# A nanobody against UDP-N-acetylglucosamine kinase

The target is UDP-N-acetylglucosamine kinase from Gammaproteobacteria.

Target sequence: MITVIAGVNGAGKSSVIGSWLRDNGGEYFNPDEATQRLRKQEATMSLDEANATAWQIGFDQLSKAIDEGASYTFETTLGGNSITNKLHESIEKGRQVSLFYCGLASVDLHVQRVAARVQRGGHDIPSEKIRQRFESSIANLVTLVPACYQVLVFDNSAPLRDDKPSPVKLLHLIEGQFRQAPSPDIPEWAKPIAGAALRRVYPDS

Starting nanobody, numbered sequentially along the chain: EVQLVESGGGLVQTGDSLRLSCAASGSTYTIYLMAWFRQAPGKQRELVARVFFSGSINYADFAKVRFTISRDTAKQTVYLQMSSLRPEDTAVYYCAVLSGFKRYWGQGTQVTVSS

Structure prediction before any mutation:
């Protein structure tokens, strides 16, 4: 099983999904943690070098798990082509992919959440990169929905209360069947994903 | 487990050039950086140069004019070309690599520069 914790910067994917996984004894690859670990080990490594190295470590671990038939869980924005192409390759090799996607209603909300994180000492990302990833991650997820073993989509747009998220589950797809179908009131940002899921479940409609 | 094989050290005269080689084998992960360190008698081990798999290179200040690091990715080998050698370059030179969050060290090769 390849398990993907996906969402654009500021979405809260670590706190919604990552924390739950670790509270239940699971582990996963977090690129931001890998960056911090690298800079601690290699004190003169620049942030850019550490980020590039952390990304490549995660990609290598994914590639190895696919080739060996091993389980692997990792966090990604899903905004780039390399991870998406590797996930398609995994599925073509007969591997199961479970994808947990955490999204926000708008690019502006992502930017606000990243800015708040930076105020607390978190990692900063340029707003233009967030905008690009917002569009591309949804598009990439749409291409994966037809073939994933499991897809679970959350909206985490509700304000944080005492730094705790209040995510709303928008849909749950397992083995080409809805465990929870998208409602007609699904947020605008998630409609392309819901459309892809409906086309998979009801191909003759 | 990564294994490192160093070569190219020796005794040379002031002004000579020398090329160190270090071949890495046995890694199950990408080698994310390869580096040369040196340790002179009575001194702490210090970075000479390193190259990342991205091609980015860092040099210590003492090395950036006279030394050149390079990498042959196909052979998983790092080189240190040392030019205009001085007696103060006399040290044990160590190869180091980073793979899978683990740093591996070679056994070191002696470079001795006579006046």
């Amino acid at each position: 099983m390849i398990t993907v914790i996906a969402g654009v910067n500021g979405a809260g994917k670590s706190s919604v999904i990552g924390s739950w996984l670790r509270d239940n004894g699971g582990e996963y690859f977090n690129p931001d943690e890998a960056t911090q670990r690298l800079r601690k080990q290699e004190a003169t490594m620049s942030l850019d070098e550490a980020n590039a190295t952390a990304w490549q470590i995660g990609f290598d671990q994914l590639s190895k798990a696919i080739d060996e038939g091993a389980s692997y869980t990792f966090e990604t924005t899903l905004g780039g082509n390399s991870i998406t192409n590797k996930l398609h390759e995994s599925i073509e090799k007969g591997r199961q992919v479970s994808l947990f996607y955490c999204g926000l209603a708008s690019v502006d909300l992502h930017v606000q959440r990243v800015a708040a994180r930076v105020q607390r000492g978190g990692h900063d990302i340029p707003s233009e990169k967030i905008r690009q990833r917002f569009e591309s991650s949804i598009a990439n997820l749409v291409t994966l929905v037809p073939a994933c073993y499991q897809v679970l989509v959350f909206d985490n747009s509700a304000p944080l209360r005492d730094d705790k998220p209040s995510p709303v589950k928008l849909l749950h797809l397992i083995e080409g069947q809805f465990r929870q179908a998208p409602s007609p009131d699904i947020p605008e940002w998630a409609k392309p994903i819901a459309g892809a899921a409906l086309r998979r479940v009801y191909p003759d409609s | 487990e990564v294994q490192l094989v160093e070569s190219g050290g020796g005794l040379v005269q002031t002004g000579d050039s020398l090329r160190l080689s270090c071949a890495a084998s046995g890694s199950t992960y990408t080698i994310y950086l390869m580096a040369w360190f040196r340790q002179a008698p009575g001194k702490q081990r210090e970075l000479v140069a390193r190259v990342f798999f991205s091609g980015s290179i860092n040099y210590a200040d003492f090395a950036k004019v006279r030394f050149t690091i390079s990498r042959d990715t196909a052979k998983q080998t790092v080189y240190l070309q040392m030019s205009s050698l001085r007696p103060e370059d006399t040290a044990v030179y160590y190869c180091a690599v980073l793979s899978g969050f683990k740093r591996y060290w070679g056994q070191g090769t002696q470079v001795t520069v006579s006046s």

Every structure and binding outcome described here is a computational prediction rather than a measurement.

## 1. Tyrosine 32 to isoleucine and phenylalanine 101 to glutamine

This variant's predicted affinity is lower than that of the starting design, which remains the working design. The binder's Tyr32, in CDR1, lies against the target's helical residues Thr53, Gln56, Ile57 and Asp60, and hydrogen bonds to Asp60. Its Phe101, in CDR3, rests on the target's Phe29, Ala34, Arg37, Leu38 and Ile57. Isoleucine cannot make that hydrogen bond, and glutamine is polar for so hydrophobic a patch. The variant has no reliable pose, and either mutation could be responsible.

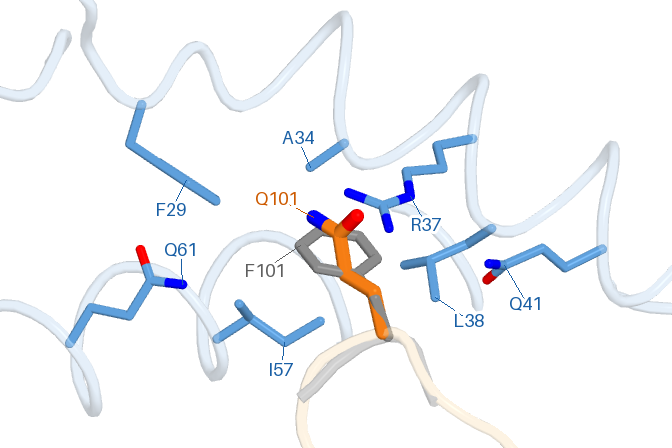
Phenylalanine 101 to glutamine, overlaid on the earlier pose near the target's Phe29, Leu38 and Ile57, with the old side chain gray, the new one orange and target residues blue. Only one of the repeated predictions is pictured each time, with dashes for its possible hydrogen bonds; the text follows the consensus of the predictions, so the two can differ.

## 2. Tyrosine 29 to serine and phenylalanine 52 to tyrosine

Predicted binding improves, and this variant becomes the working design. In CDR2, Tyr52 keeps phenylalanine's packing against the target's Met45 and Glu49 and adds a hydrogen bond to Glu49. In CDR1, Ser29 gives up tyrosine's contacts with the target's Asp60, Gln61 and Lys64, while the binder's Thr30 loses its hydrogen bonds to Asp60. The new bond may outweigh these losses, but neither mutation can be credited alone.

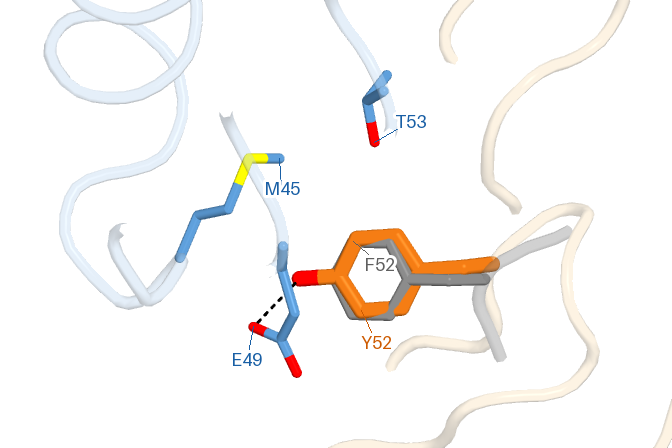
Phenylalanine 52 to tyrosine, beside the target's Met45, Glu49 and Thr53.

## 3. Glycine 100 to valine

Modelled binding deteriorates sharply against the working design, and the mutation is dropped. The binder's Gly100, in CDR3, only grazes the target's Ile57, yet with valine the complex cannot be placed with confidence. So light a contact does not explain the loss. The loop may need glycine's backbone freedom, or may lack room for a branched side chain.

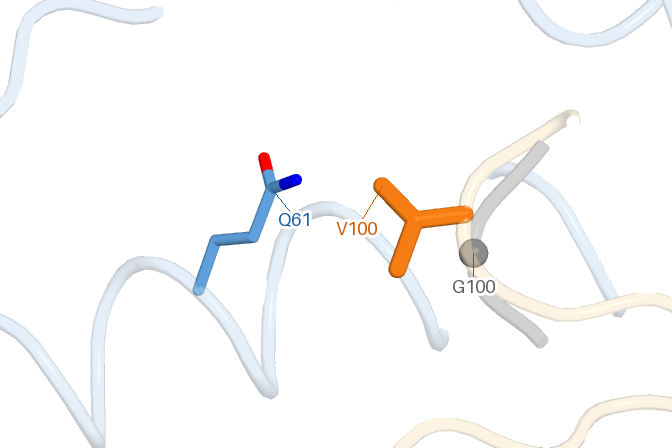
Glycine 100 to valine, shown with the target's Gln61.

## 4. Leucine 98 to glutamate and phenylalanine 101 to glutamine

Together, these CDR3 mutations push predicted binding far downward and are discarded. The binder's Leu98 brushes the target's Leu38, Gln41 and Thr53, while Phe101 covers its hydrophobic patch and makes a backbone hydrogen bond to the target's Gln41. No dependable pose remains. Burying a charge and an amide against nonpolar surface is probably costly, though their shares cannot be separated.

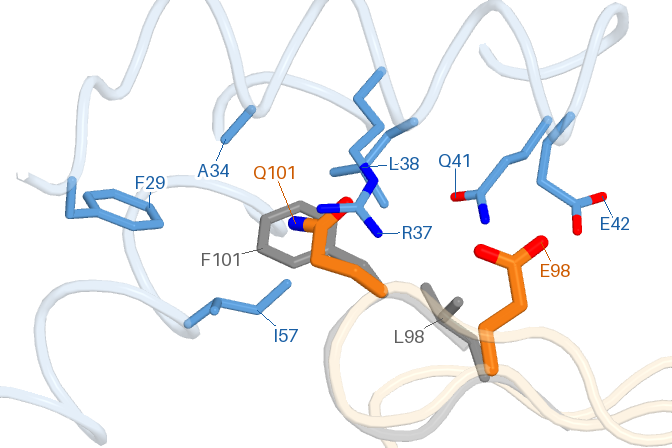
Leucine 98 to glutamate and phenylalanine 101 to glutamine, overlaid on the earlier pose near the target's Leu38, Gln41 and Ile57.

## 5. Tyrosine 32 to glutamine and tyrosine 52 to methionine

These mutations should make binding weaker, so the working design stands. The binder's Gln32 preserves the packing on the target's Thr53, Gln56 and Ile57 and the hydrogen bond to Asp60, though it no longer packs against Asp60. Its Met52 touches the target's Glu49 but loses the hydrogen bond there and the contact with Met45.

The binder's Asn58 and Arg103 also lose hydrogen bonds, to the target's Glu49 and Gln41 backbone respectively. Glutamine appears able to do part of Tyr32's job, but the decline cannot be assigned to one position.

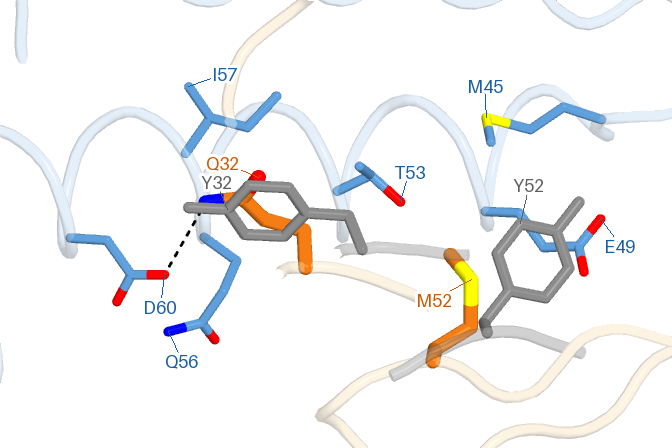
Tyrosine 32 to glutamine and tyrosine 52 to methionine, with the target's Met45, Glu49, Gln56 and Asp60.

## 6. Phenylalanine 53 to proline and glycine 100 to asparagine

The computed outcome is a strongly destabilized complex, and neither mutation is kept. The binder's Phe53, in CDR2, lies on the target's Ala52 and Gln56, and Gly100 sits at the edge of the target's Ile57. The variant yields no trustworthy pose. Proline removes an aromatic face and asparagine adds bulk where there was none; both also restrict the backbone, so either could disturb its loop.

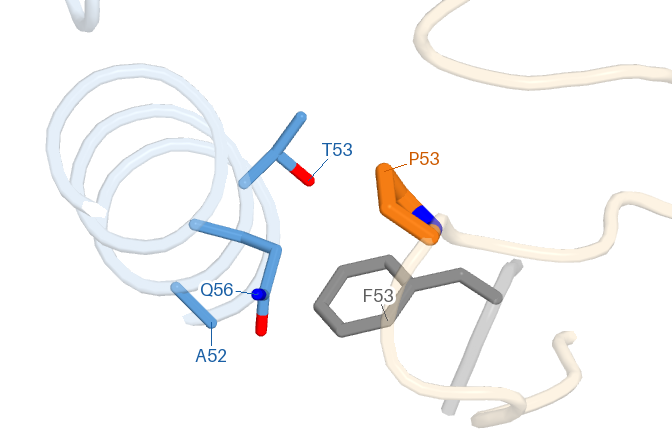
Phenylalanine 53 to proline, beside the target's Ala52, Thr53 and Gln56.

## 7. Asparagine 58 to isoleucine

Predicted affinity is lower than the working design's, and asparagine stays. The binder's Asn58, in CDR2, hydrogen bonds to the target's Glu49, whereas isoleucine makes no lasting contact. The binder's Thr30 regains a hydrogen bond to the target's Asp60, evidently without compensating. A polar side chain seems better suited to this position near a carboxylate.

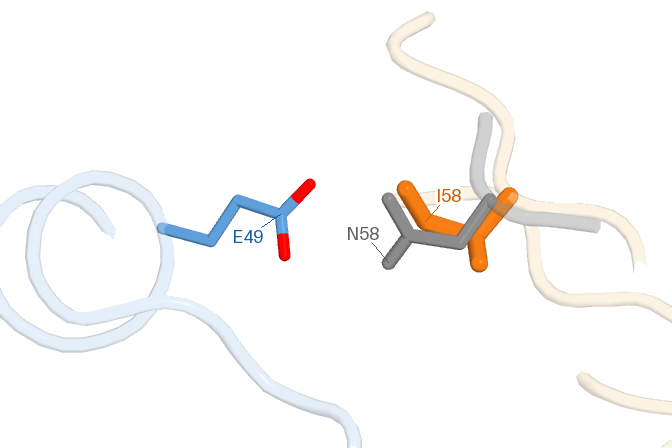
Asparagine 58 to isoleucine, near the target's Glu49.

## 8. Tyrosine 32 to phenylalanine and serine 56 to aspartate

Modelled binding deteriorates greatly, and the pair is set aside. Phenylalanine keeps the ring of the binder's Tyr32 but lacks the hydroxyl for bonding to the target's Asp60. In CDR2, aspartate puts a negative charge where Ser56 lightly touches the target's Glu49. The variant's placement is uncertain, and a lost hydrogen bond, charge repulsion or both could be the cause.

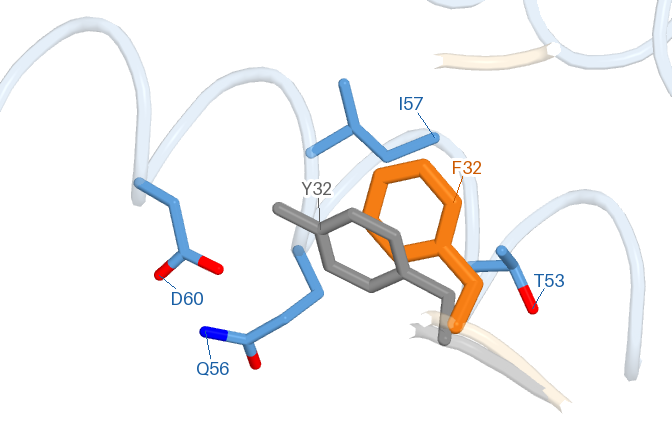
Tyrosine 32 to phenylalanine, overlaid on the earlier pose with the target's Thr53, Gln56, Ile57 and Asp60.

## 9. Phenylalanine 101 to leucine

Predicted binding improves over the working design, and the mutation is carried forward. The binder's Leu101 keeps the packing on the target's Ala34, Leu38 and Ile57, while the contacts with Phe29 and Arg37 and the backbone bond to Gln41 drop away. The binder's Leu98 now packs against the target's Leu38, and its Arg103 against Gln41. A smaller side chain that is still hydrophobic may let the rest of CDR3 settle closer.

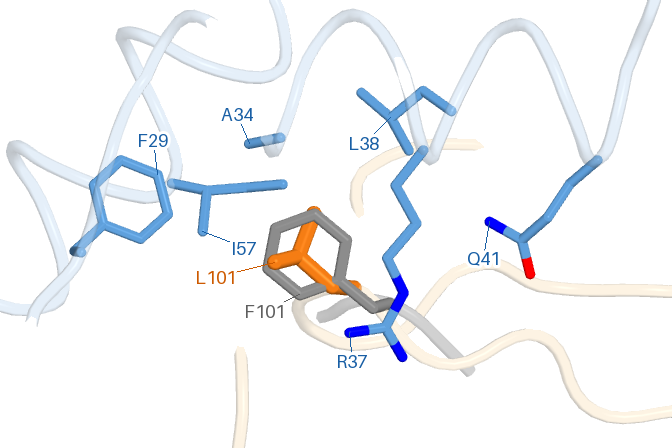
Phenylalanine 101 to leucine, among the target's Phe29, Ala34, Leu38 and Ile57.

## 10. Tyrosine 32 to leucine

This mutation drives computed binding steeply downward and is not retained. With leucine, no convincing pose replaces the one in which the binder's Tyr32 spans the target's helix from Thr53 to Asp60. Isoleucine, phenylalanine and leucine variants all lose the pose, whereas the glutamine variant holds it. Only leucine is tested alone, but the pattern suggests that a hydrogen bond to the target's Asp60 anchors the complex.

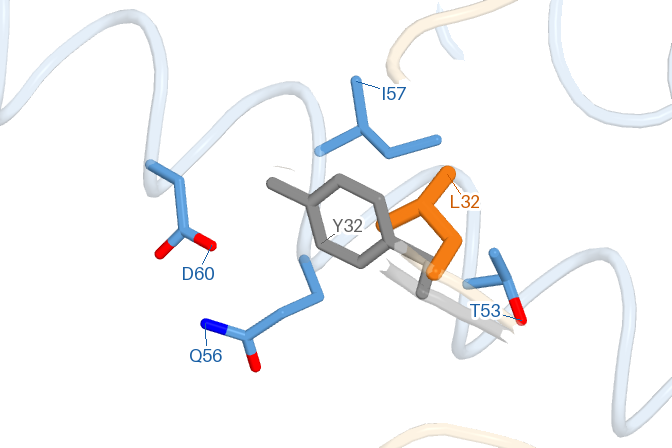
Tyrosine 32 to leucine, overlaid on the earlier pose with the target's Thr53, Gln56, Ile57 and Asp60.

## 11. Phenylalanine 53 to proline

On its own, this mutation should make binding much weaker, so phenylalanine stays. The binder loses the ring that covers the target's Ala52 and Gln56, and the prediction settles on no reliable arrangement. Proline could therefore account for the result of variant 6 by itself, whether through lost packing or a distorted CDR2.

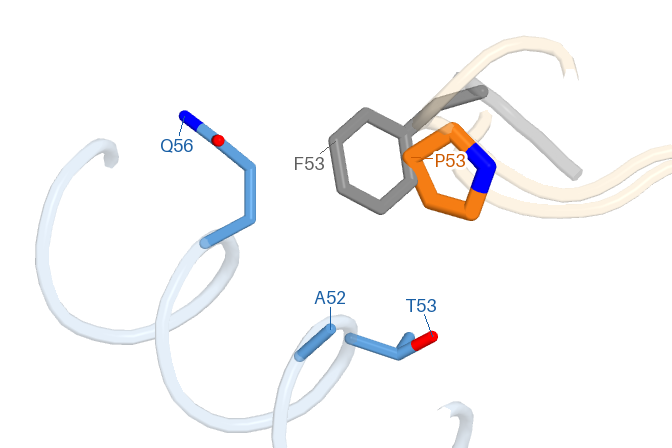
Phenylalanine 53 to proline, with the target's Ala52, Thr53 and Gln56.

## 12. Tyrosine 52 to leucine

The modelled complex is greatly stabilized, and this variant becomes the working design. The binder's Leu52 still packs on the target's Glu49 but gives up tyrosine's hydrogen bond to it and the contact with Met45.

Around it, the binder's Arg50 moves its salt bridge from the target's Glu42 to Glu49, and Ser56 hydrogen bonds to Glu49 as Asn58 lets go. The binder's Leu33 gains packing on the target's Glu42, while Tyr32 stops packing on Asp60. Compact leucine may give its neighbors better access to Glu49. Removing the ring is no guarantee, however: methionine, tested alongside glutamine at 32, brings no such rearrangement.

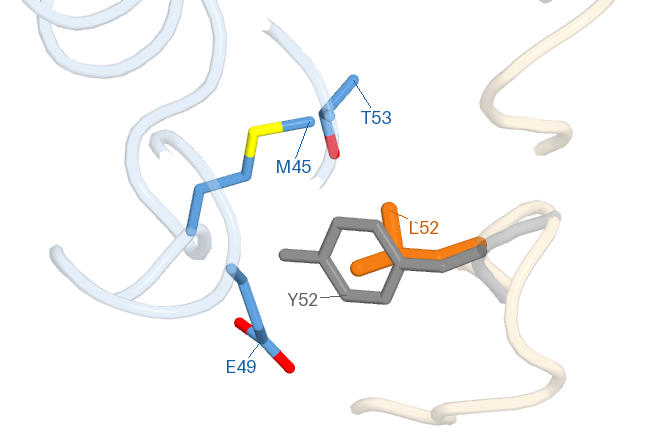
Tyrosine 52 to leucine, beside the target's Met45, Glu49 and Thr53.

## 13. Leucine 101 to alanine

Predicted affinity falls far below the working design's, so leucine is kept. The binder's Leu101 by now packs on the target's Ala34, Arg37, Leu38 and Ile57, with backbone hydrogen bonds to Arg37 and Gln41. Alanine sustains none of these, and the binder's Leu98 also loses hold of the target's Leu38. A methyl group is probably too small to seat the loop on this patch.

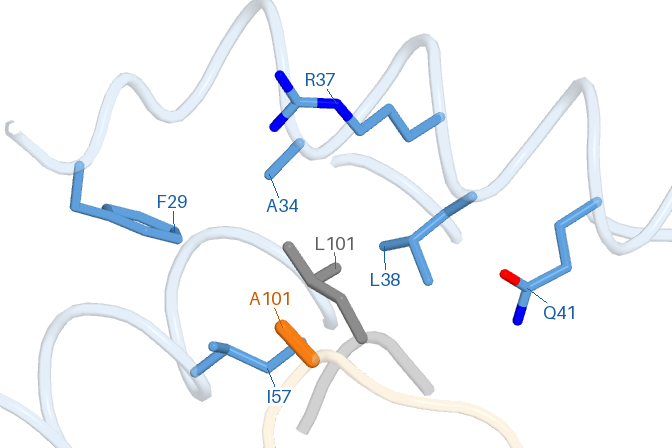
Leucine 101 to alanine, among the target's Ala34, Arg37, Leu38 and Ile57.

## 14. Leucine 33 to proline and glycine 100 to asparagine

Computed binding deteriorates severely, and both mutations are dropped. The binder's Leu33, in CDR1, rests on the target's Glu42, and Gly100 skims the target's Ile57; the variant has no well-defined pose. Proline may distort the backbone next to the binder's Tyr32, and asparagine may crowd CDR3. Asparagine at 100 appears only alongside a proline, so its own effect is unknown.

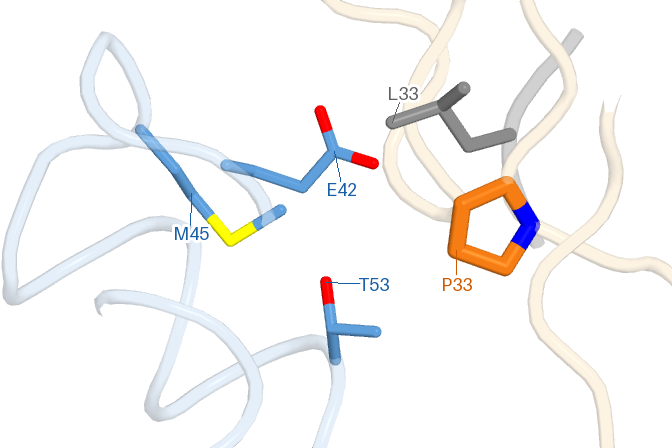
Leucine 33 to proline, near the target's Glu42, Met45 and Thr53.

## 15. Threonine 28 to tyrosine

Predicted binding holds roughly steady, and the working design is unchanged. The binder's Thr28, in CDR1, makes a backbone hydrogen bond to the target's Lys64, whereas tyrosine forms no persistent contact. That bond seems to contribute little.

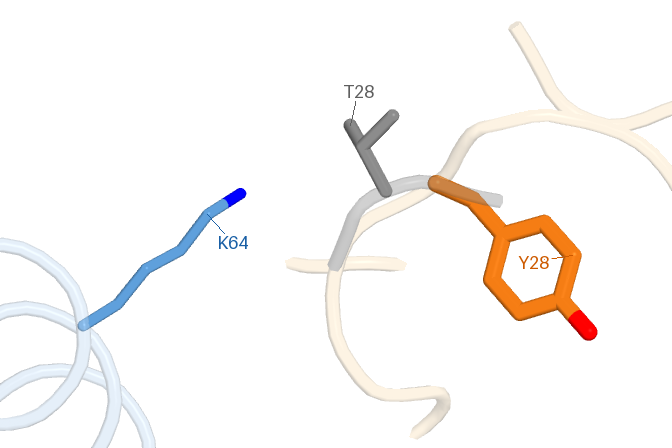
Threonine 28 to tyrosine, near the target's Lys64.

## What the predictions favor

The best design is variant 12, which carries tyrosine 29 to serine, phenylalanine 52 to leucine and phenylalanine 101 to leucine. Its interface is confidently modelled, and its predicted binding is far better than at the start.

Final sequence: EVQLVESGGGLVQTGDSLRLSCAASGSTSTIYLMAWFRQAPGKQRELVARVLFSGSINYADFAKVRFTISRDTAKQTVYLQMSSLRPEDTAVYYCAVLSGLKRYWGQGTQVTVSS

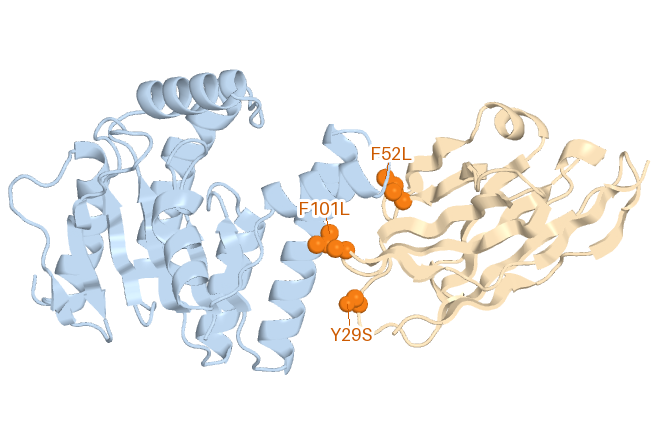
The final complex, with the target pale blue, the binder pale orange and the side chains that differ from the start as orange spheres.

Along the target's helix from Thr53 to Asp60, the predictions favor tyrosine at binder position 32, combining packing with a hydrogen bond to Asp60, and phenylalanine at 53. On the patch formed by the target's Ala34, Leu38 and Ile57, they favor a medium-sized hydrophobic residue at binder position 101: leucine does better than phenylalanine and much better than alanine. Leu98 and Gly100 are best retained beside it.

Around the target's Glu49, the preferred binder arrangement is a compact Leu52 with Arg50 and Ser56 as polar partners, and Asn58 nearby. The binder's Arg103 supplies a salt bridge to the target's Glu42. Contacts from binder positions 28 and 29 appear dispensable.

The predictions argue against a purely hydrophobic residue at binder position 32, proline at 53, isoleucine at 58, valine at 100 and alanine at 101. Proline at 33, aspartate at 56, glutamate at 98, asparagine at 100 and glutamine at 101 also look unpromising, although each is tested only with a second mutation.